# Reshaping a minibinder against a phasin

The target was a phasin from the Rhizobium/Agrobacterium group: MAAKAALSTTPADVFGFSAFDPNKMNAGFREAAEKSISQSREAAQKLKALTEDATKTLEATMETAKTGSVELGMKTLEVVRANTEATLSHIEALMGVRSVSELVELQSAFVRRQVEATIEQTKALHEAGKDVAERVAKPTTEAARKAMSAFSL

The starting design was a 94-residue minibinder: SDRERQLRRIIRLFQQNFAIGFFNLRAGGMDSRLEERILYRVFRTYVDLLRDNGFSDSDVDEFTDAFRRFLRRLIRRSDDPDDRRFFRRILRRV

The site ran from target Val80 to Gln114, helical apart from a loop at Val97, Arg98 and Ser99. Two binder helices lay against it, and their contacts included hydrogen bonds to target Thr87 and His90. Every structure and every change in binding described here was computed, not measured.

## 1. Gly28Leu + Leu49Met

This mutant was predicted to be strongly affinity-reducing. Binder Gly28 had grazed target Val80 and Thr84, while Leu49 had rested on the target's loop and Leu103. The mutant could not be placed reliably, so neither replacement could be singled out.

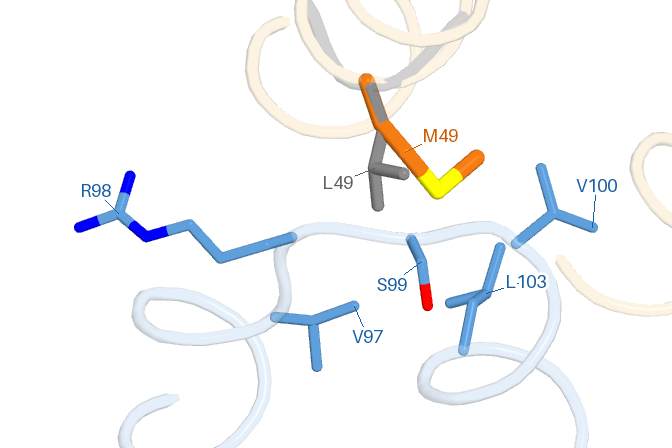
Leu49Met overlaid on the earlier pose near target Val97 to Val100 and Leu103, with the old side chain gray, the new one orange and target residues blue. Dashes in these pictures mark polar contacts in a single prediction; a bond that most other predictions lack is treated as absent in the text.

## 2. Asn24Leu + Arg26Ile

Following Asn24Leu + Arg26Ile, the binder was expected to bind far more weakly, and no dependable pose emerged. Binder Asn24 had touched target Asn83 and hydrogen-bonded to Thr87, whereas Arg26 had no steady contact. Leucine's side chain cannot form hydrogen bonds, making position 24 the likelier cause.

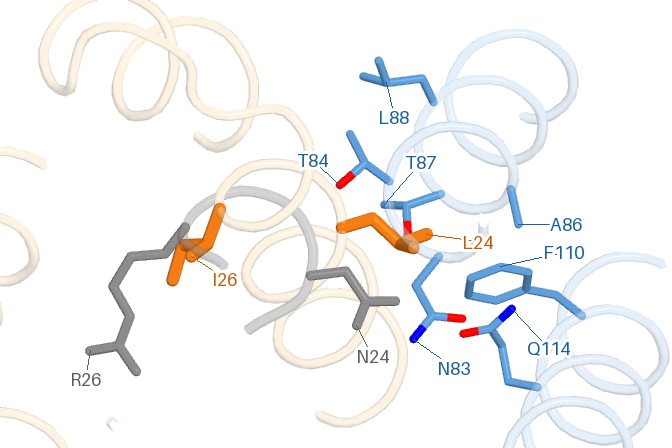
Asn24Leu + Arg26Ile overlaid on the earlier pose near target Asn83, Thr84, Thr87 and Leu88.

## 3. Asn17Thr + Leu49Gln

By the model's reckoning, this variant was a weaker binder than the starting design. The pose shifted, and binder Thr17 hydrogen-bonded to target Gln107 instead of His90. Gln49 bonded to the target loop's backbone, but binder Asn53 lost its own bond there. A polar group may sit poorly between target Val97 and Leu103.

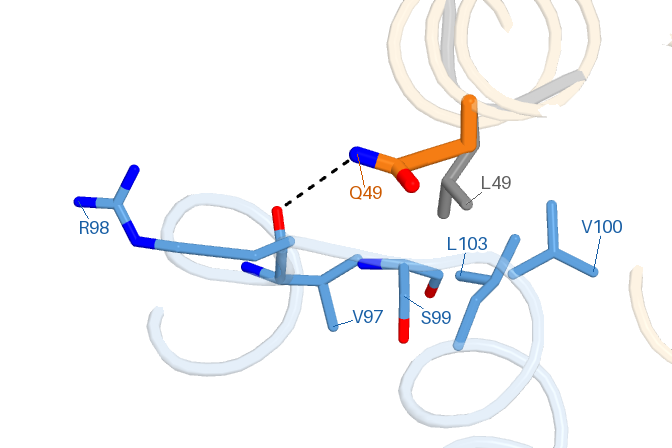
Leu49Gln near target Val97, Ser99 and Leu103, with the old binder overlaid on the new pose.

## 4. Gly21Ala + Leu49Val

The target was predicted to associate more readily with this mutant, which became the best design so far. Binder Val49 kept most of leucine's contacts, trading target Arg98 for Val100, while Ala21 lightly touched Thr87 and Ile91. Shorter valine may have let the helices settle closer, and alanine favors a helix more than glycine does. Either could have helped, and both were carried forward.

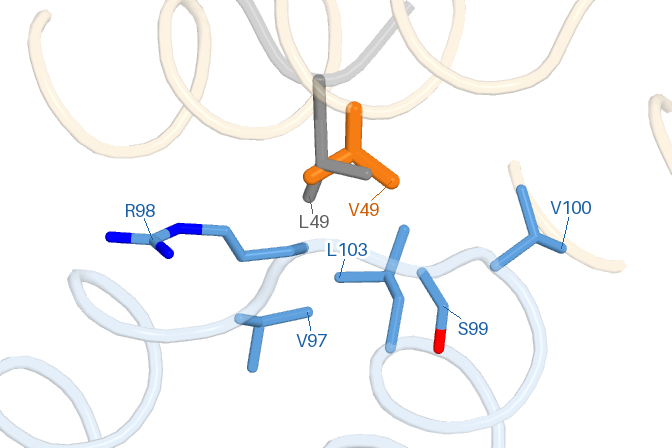
Leu49Val beside target Val97 to Val100 and Leu103.

## 5. Arg9Gly + Ile10Gln

This pair was classed as affinity-neutral in the prediction. Glycine gave up binder Arg9's contact with target Val104, and Gln10 only skimmed the surface, as isoleucine had. The pose moved without an overall penalty, suggesting these side chains contributed little.

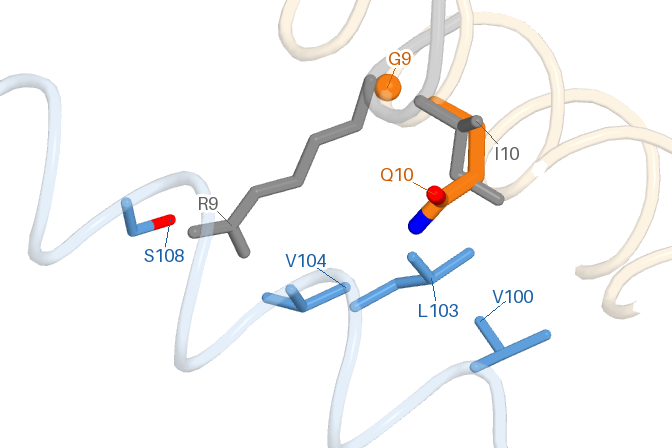
Arg9Gly + Ile10Gln near target Val100, Leu103, Val104 and Ser108.

## 6. Asn17Phe + Ala21Asn

With these replacements, predicted binding fell far below that of the best design so far. Binder Phe17 exchanged hydrogen bonds to target His90 and Gln107 for packing against those residues, Ile91 and Leu94. Asn21 bonded to target Thr87 and touched Phe110, while binder Val42 and Thr45 lost target Leu94. Enlarging two residues one helical turn apart may have crowded the interface.

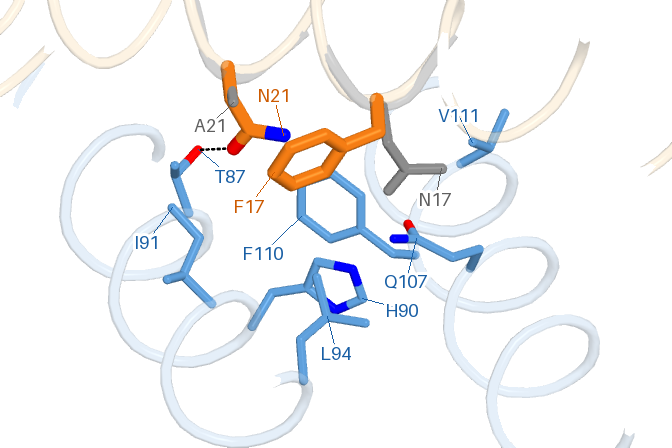
Asn17Phe + Ala21Asn among target Thr87, His90, Ile91, Leu94, Gln107 and Phe110.

## 7. Asn17Val + Thr45Met

The model rated this variant about as good a binder as the best design so far. In a shifted pose, binder Val17 gave up asparagine's hydrogen bonds and leaned on target Gln107 and Phe110. Met45 touched target Leu94, as threonine had. Nonpolar contact could apparently stand in for the bonds at position 17.

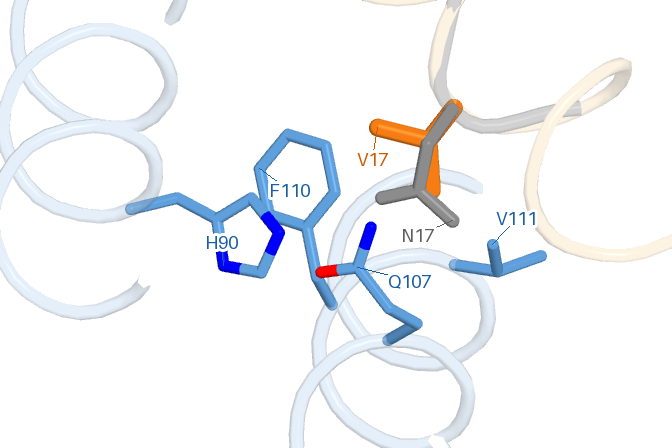
Asn17Val near target His90, Gln107, Phe110 and Val111.

## 8. Asn17Glu + Ala21Asp

The target was expected to bind this mutant about as readily as the best design so far. Binder Glu17 kept the hydrogen bond to target His90, and Asp21 pressed against Thr87 and Ile91. Binder Tyr46 lost target Gln107, while Leu13 gained a backbone bond to it. The contacts do not explain why two acidic groups were tolerated here.

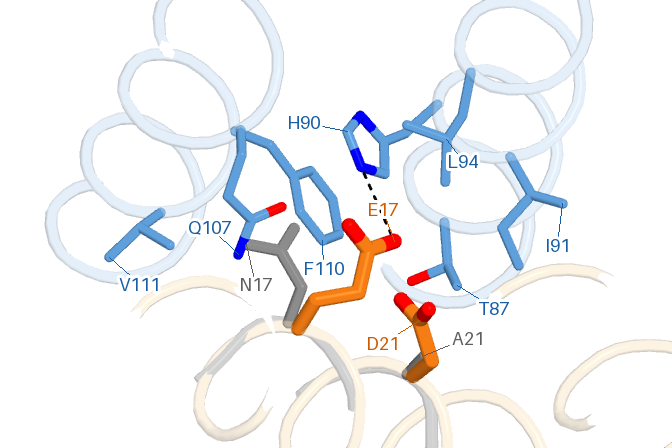
Asn17Glu + Ala21Asp near target Thr87, His90, Ile91 and Gln107.

## 9. Gln6Leu + Asn17Phe

This mutant was predicted to be affinity-enhancing, and both replacements entered the best design so far. The pose shifted, and binder Phe17 nestled among target His90, Ile91, Leu94, Gln107 and Phe110, a largely nonpolar patch suited to an aromatic ring. Leu6 offered target Val100 a more hydrophobic partner than glutamine.

Phe17 had fared badly beside Asn21 in mutant 6, so the ring may need a small neighbor such as Ala21. Position 6 also differed, however, leaving the credit uncertain.

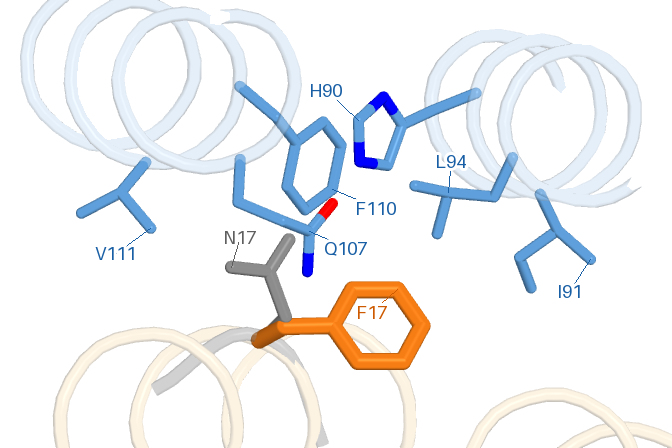
Asn17Phe among target His90, Ile91, Leu94, Gln107 and Phe110.

## 10. Glu4Arg + Leu25Phe

After Glu4Arg + Leu25Phe, modelled binding was about as strong as before. Binder position 4 had no lasting target contact with either charge. Phe25 kept leucine's contacts with target Thr87 and Leu88 and added Thr84 and Ile91, with no evident benefit.

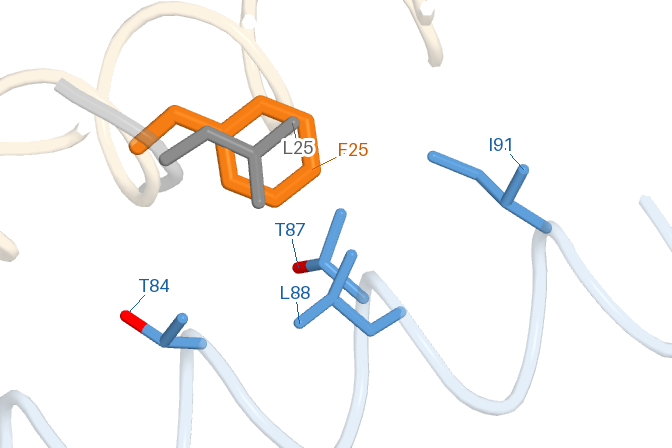
Leu25Phe beside target Thr84, Thr87, Leu88 and Ile91.

## 11. Ile20Gly + Ala27Lys

The calculation made this variant a weaker binder than the best design so far. Binder Ile20 had covered target Phe110, Val111 and Gln114, and glycine lost all three. Lys27 merely brushed target Val80, like alanine before it. Lost hydrophobic packing, perhaps with a more flexible helix, was the likely cause.

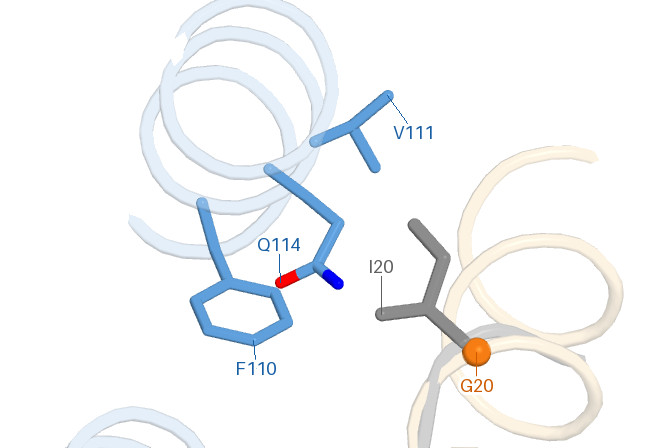
Ile20Gly opposite target Phe110, Val111 and Gln114.

## 12. Leu25Phe + Phe43Tyr

Predicted association with the target was essentially unchanged. Binder Phe25 again extended leucine's reach to target Thr84 and Ile91, while neither ring at position 43 engaged the target. Leucine seemed already to supply what position 25 needed.

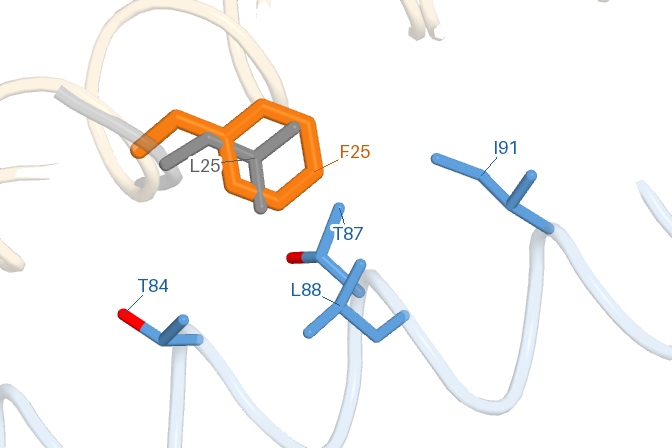
Leu25Phe against target Thr84, Thr87, Leu88 and Ile91.

## 13. Gly28Lys + Asn53Lys

This mutant was computed to be sharply affinity-reducing. Binder Lys28 now rested on target Thr84, and Lys53 preserved asparagine's contacts, including the bond to target Arg98's backbone. Elsewhere, binder Asn24 lost a hydrogen bond to target Gln114, and Val49 lost Val97. Positive charge near Arg98 may have been unfavorable, but the contacts hardly explain so large a drop.

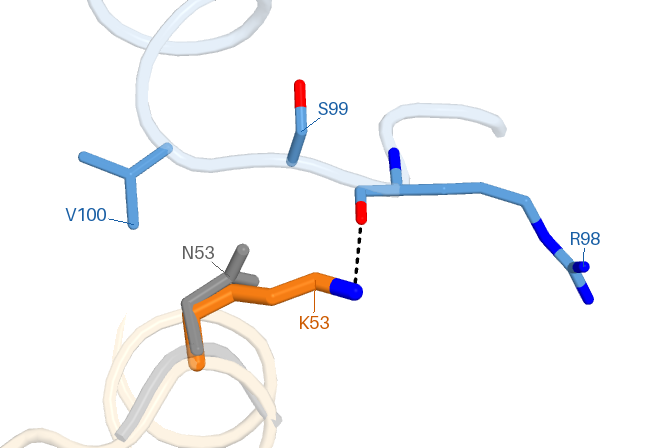
Asn53Lys beside target Arg98, Ser99 and Val100.

## 14. Leu25Phe + Ile38Ala

Following this pair, the binder was predicted to hold the target about as strongly as before. Binder Ala38 nearly lost isoleucine's contact with target Ile91, while Phe25 reached that same residue. The ring may have compensated, or Ile38 may simply have mattered little.

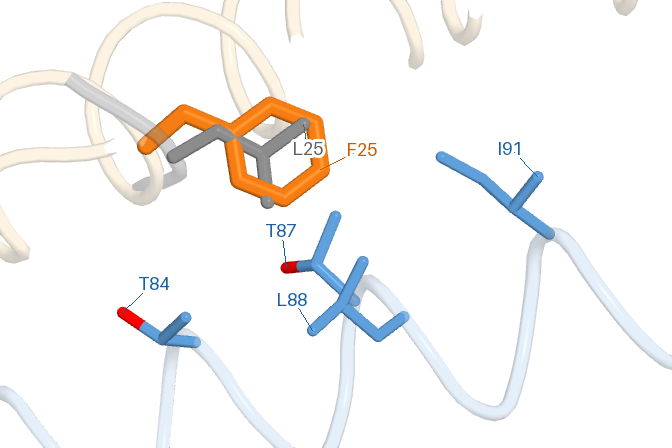
Leu25Phe near target Thr84, Thr87, Leu88 and Ile91.

## 15. Phe14His + Ser78Ala

In the model's estimate, this variant roughly matched the best design so far. Neither binder position, 14 in the first helix or 78 in a loop, touched the target consistently before or after. That fits the neutral result, although a few contacts changed elsewhere.

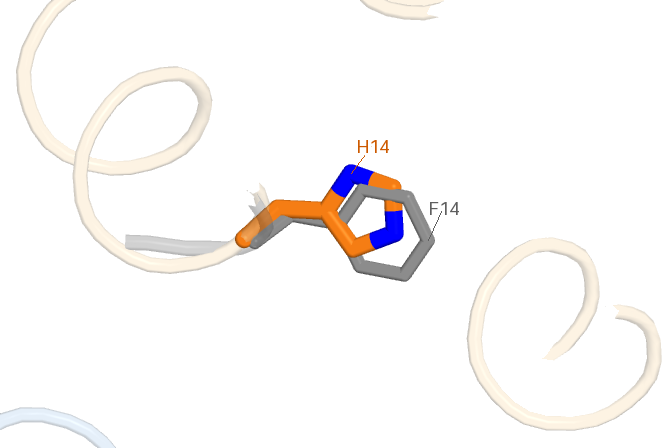
Phe14His, with no target residue close enough to be drawn.

## 16. Val42Trp + Thr45Phe

The target was predicted to associate far less readily with this mutant. Binder Trp42 spread from valine's partner, target Ile91, onto Leu94 and Met95. Phe45 met target Leu94 and Val97, where threonine had made only glancing contact. Meanwhile, binder Phe17 lost target Leu94, Ile38 lost Ile91, and Asn24 lost its bond to Gln114. The two bulky rings probably displaced packing that already fitted.

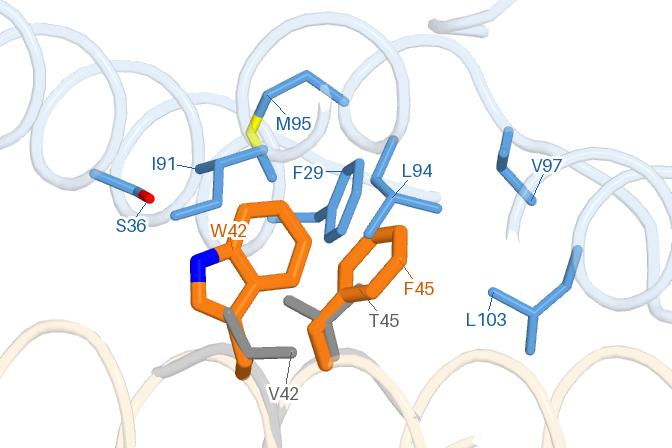
Val42Trp + Thr45Phe near target Ile91, Leu94, Met95 and Val97, with the old binder overlaid on the new pose.

## 17. Gly28Glu + Tyr46Arg

The prediction classed this mutant as affinity-neutral. Binder Glu28 settled against target Val80 and Thr84, so size alone seems not to explain the drops in the Leu28 and Lys28 mutants. Arg46 kept tyrosine's contact with target Leu103 and bonded to Leu94's backbone instead of to Gln107, perhaps an even trade.

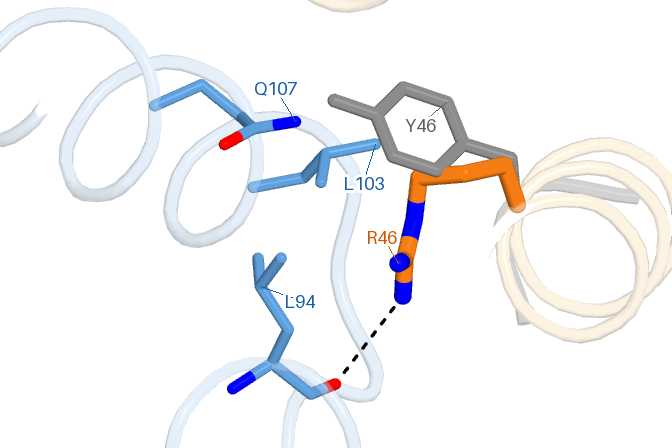
Tyr46Arg beside target Leu94, Leu103 and Gln107.

## What this target wants

The best design overall was mutant 9, carrying Gln6Leu + Asn17Phe + Gly21Ala + Leu49Val. It had a confidently modelled interface and was predicted to bind far better than the starting design.

Its sequence was: SDRERLLRRIIRLFQQFFAIAFFNLRAGGMDSRLEERILYRVFRTYVDVLRDNGFSDSDVDEFTDAFRRFLRRLIRRSDDPDDRRFFRRILRRV

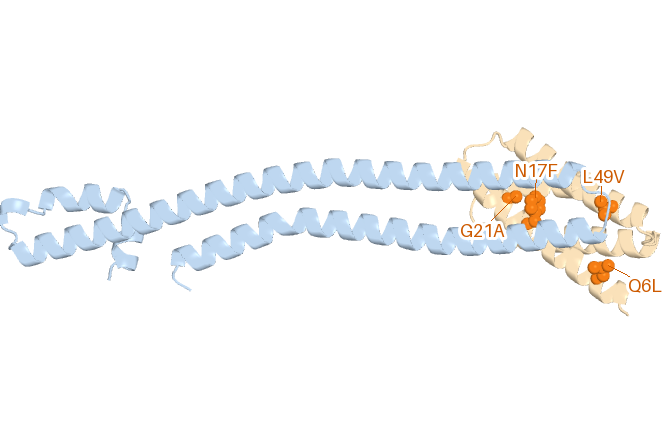
The final complex, with the target pale blue, the binder pale orange and side chains that differ from the start as orange spheres.

Because replacements came in pairs, lessons about single positions remain inferences. The predictions favor a hydrophobic center on the binder's first helix: Phe17 against target His90, Ile91, Leu94 and Phe110, a small Ala21 beside it, and Ile20 over target Phe110 and Val111. At the target's loop, they favor compact, nonpolar Val49, with Leu6 also meeting target Val100. They support keeping two polar anchors, binder Asn24 at target Thr87 and Asn53 at the backbone of Arg98. Binder position 25 accepted leucine or phenylalanine, and position 46 tyrosine or arginine.

The predictions argue against glycine at binder position 20, leucine at 24, methionine or glutamine at 49, Asn21 alongside Phe17, lysines at 28 and 53 together, and paired aromatic rings at 42 and 45. Extra contact alone was no guarantee of better predicted binding, especially when neighboring residues lost theirs.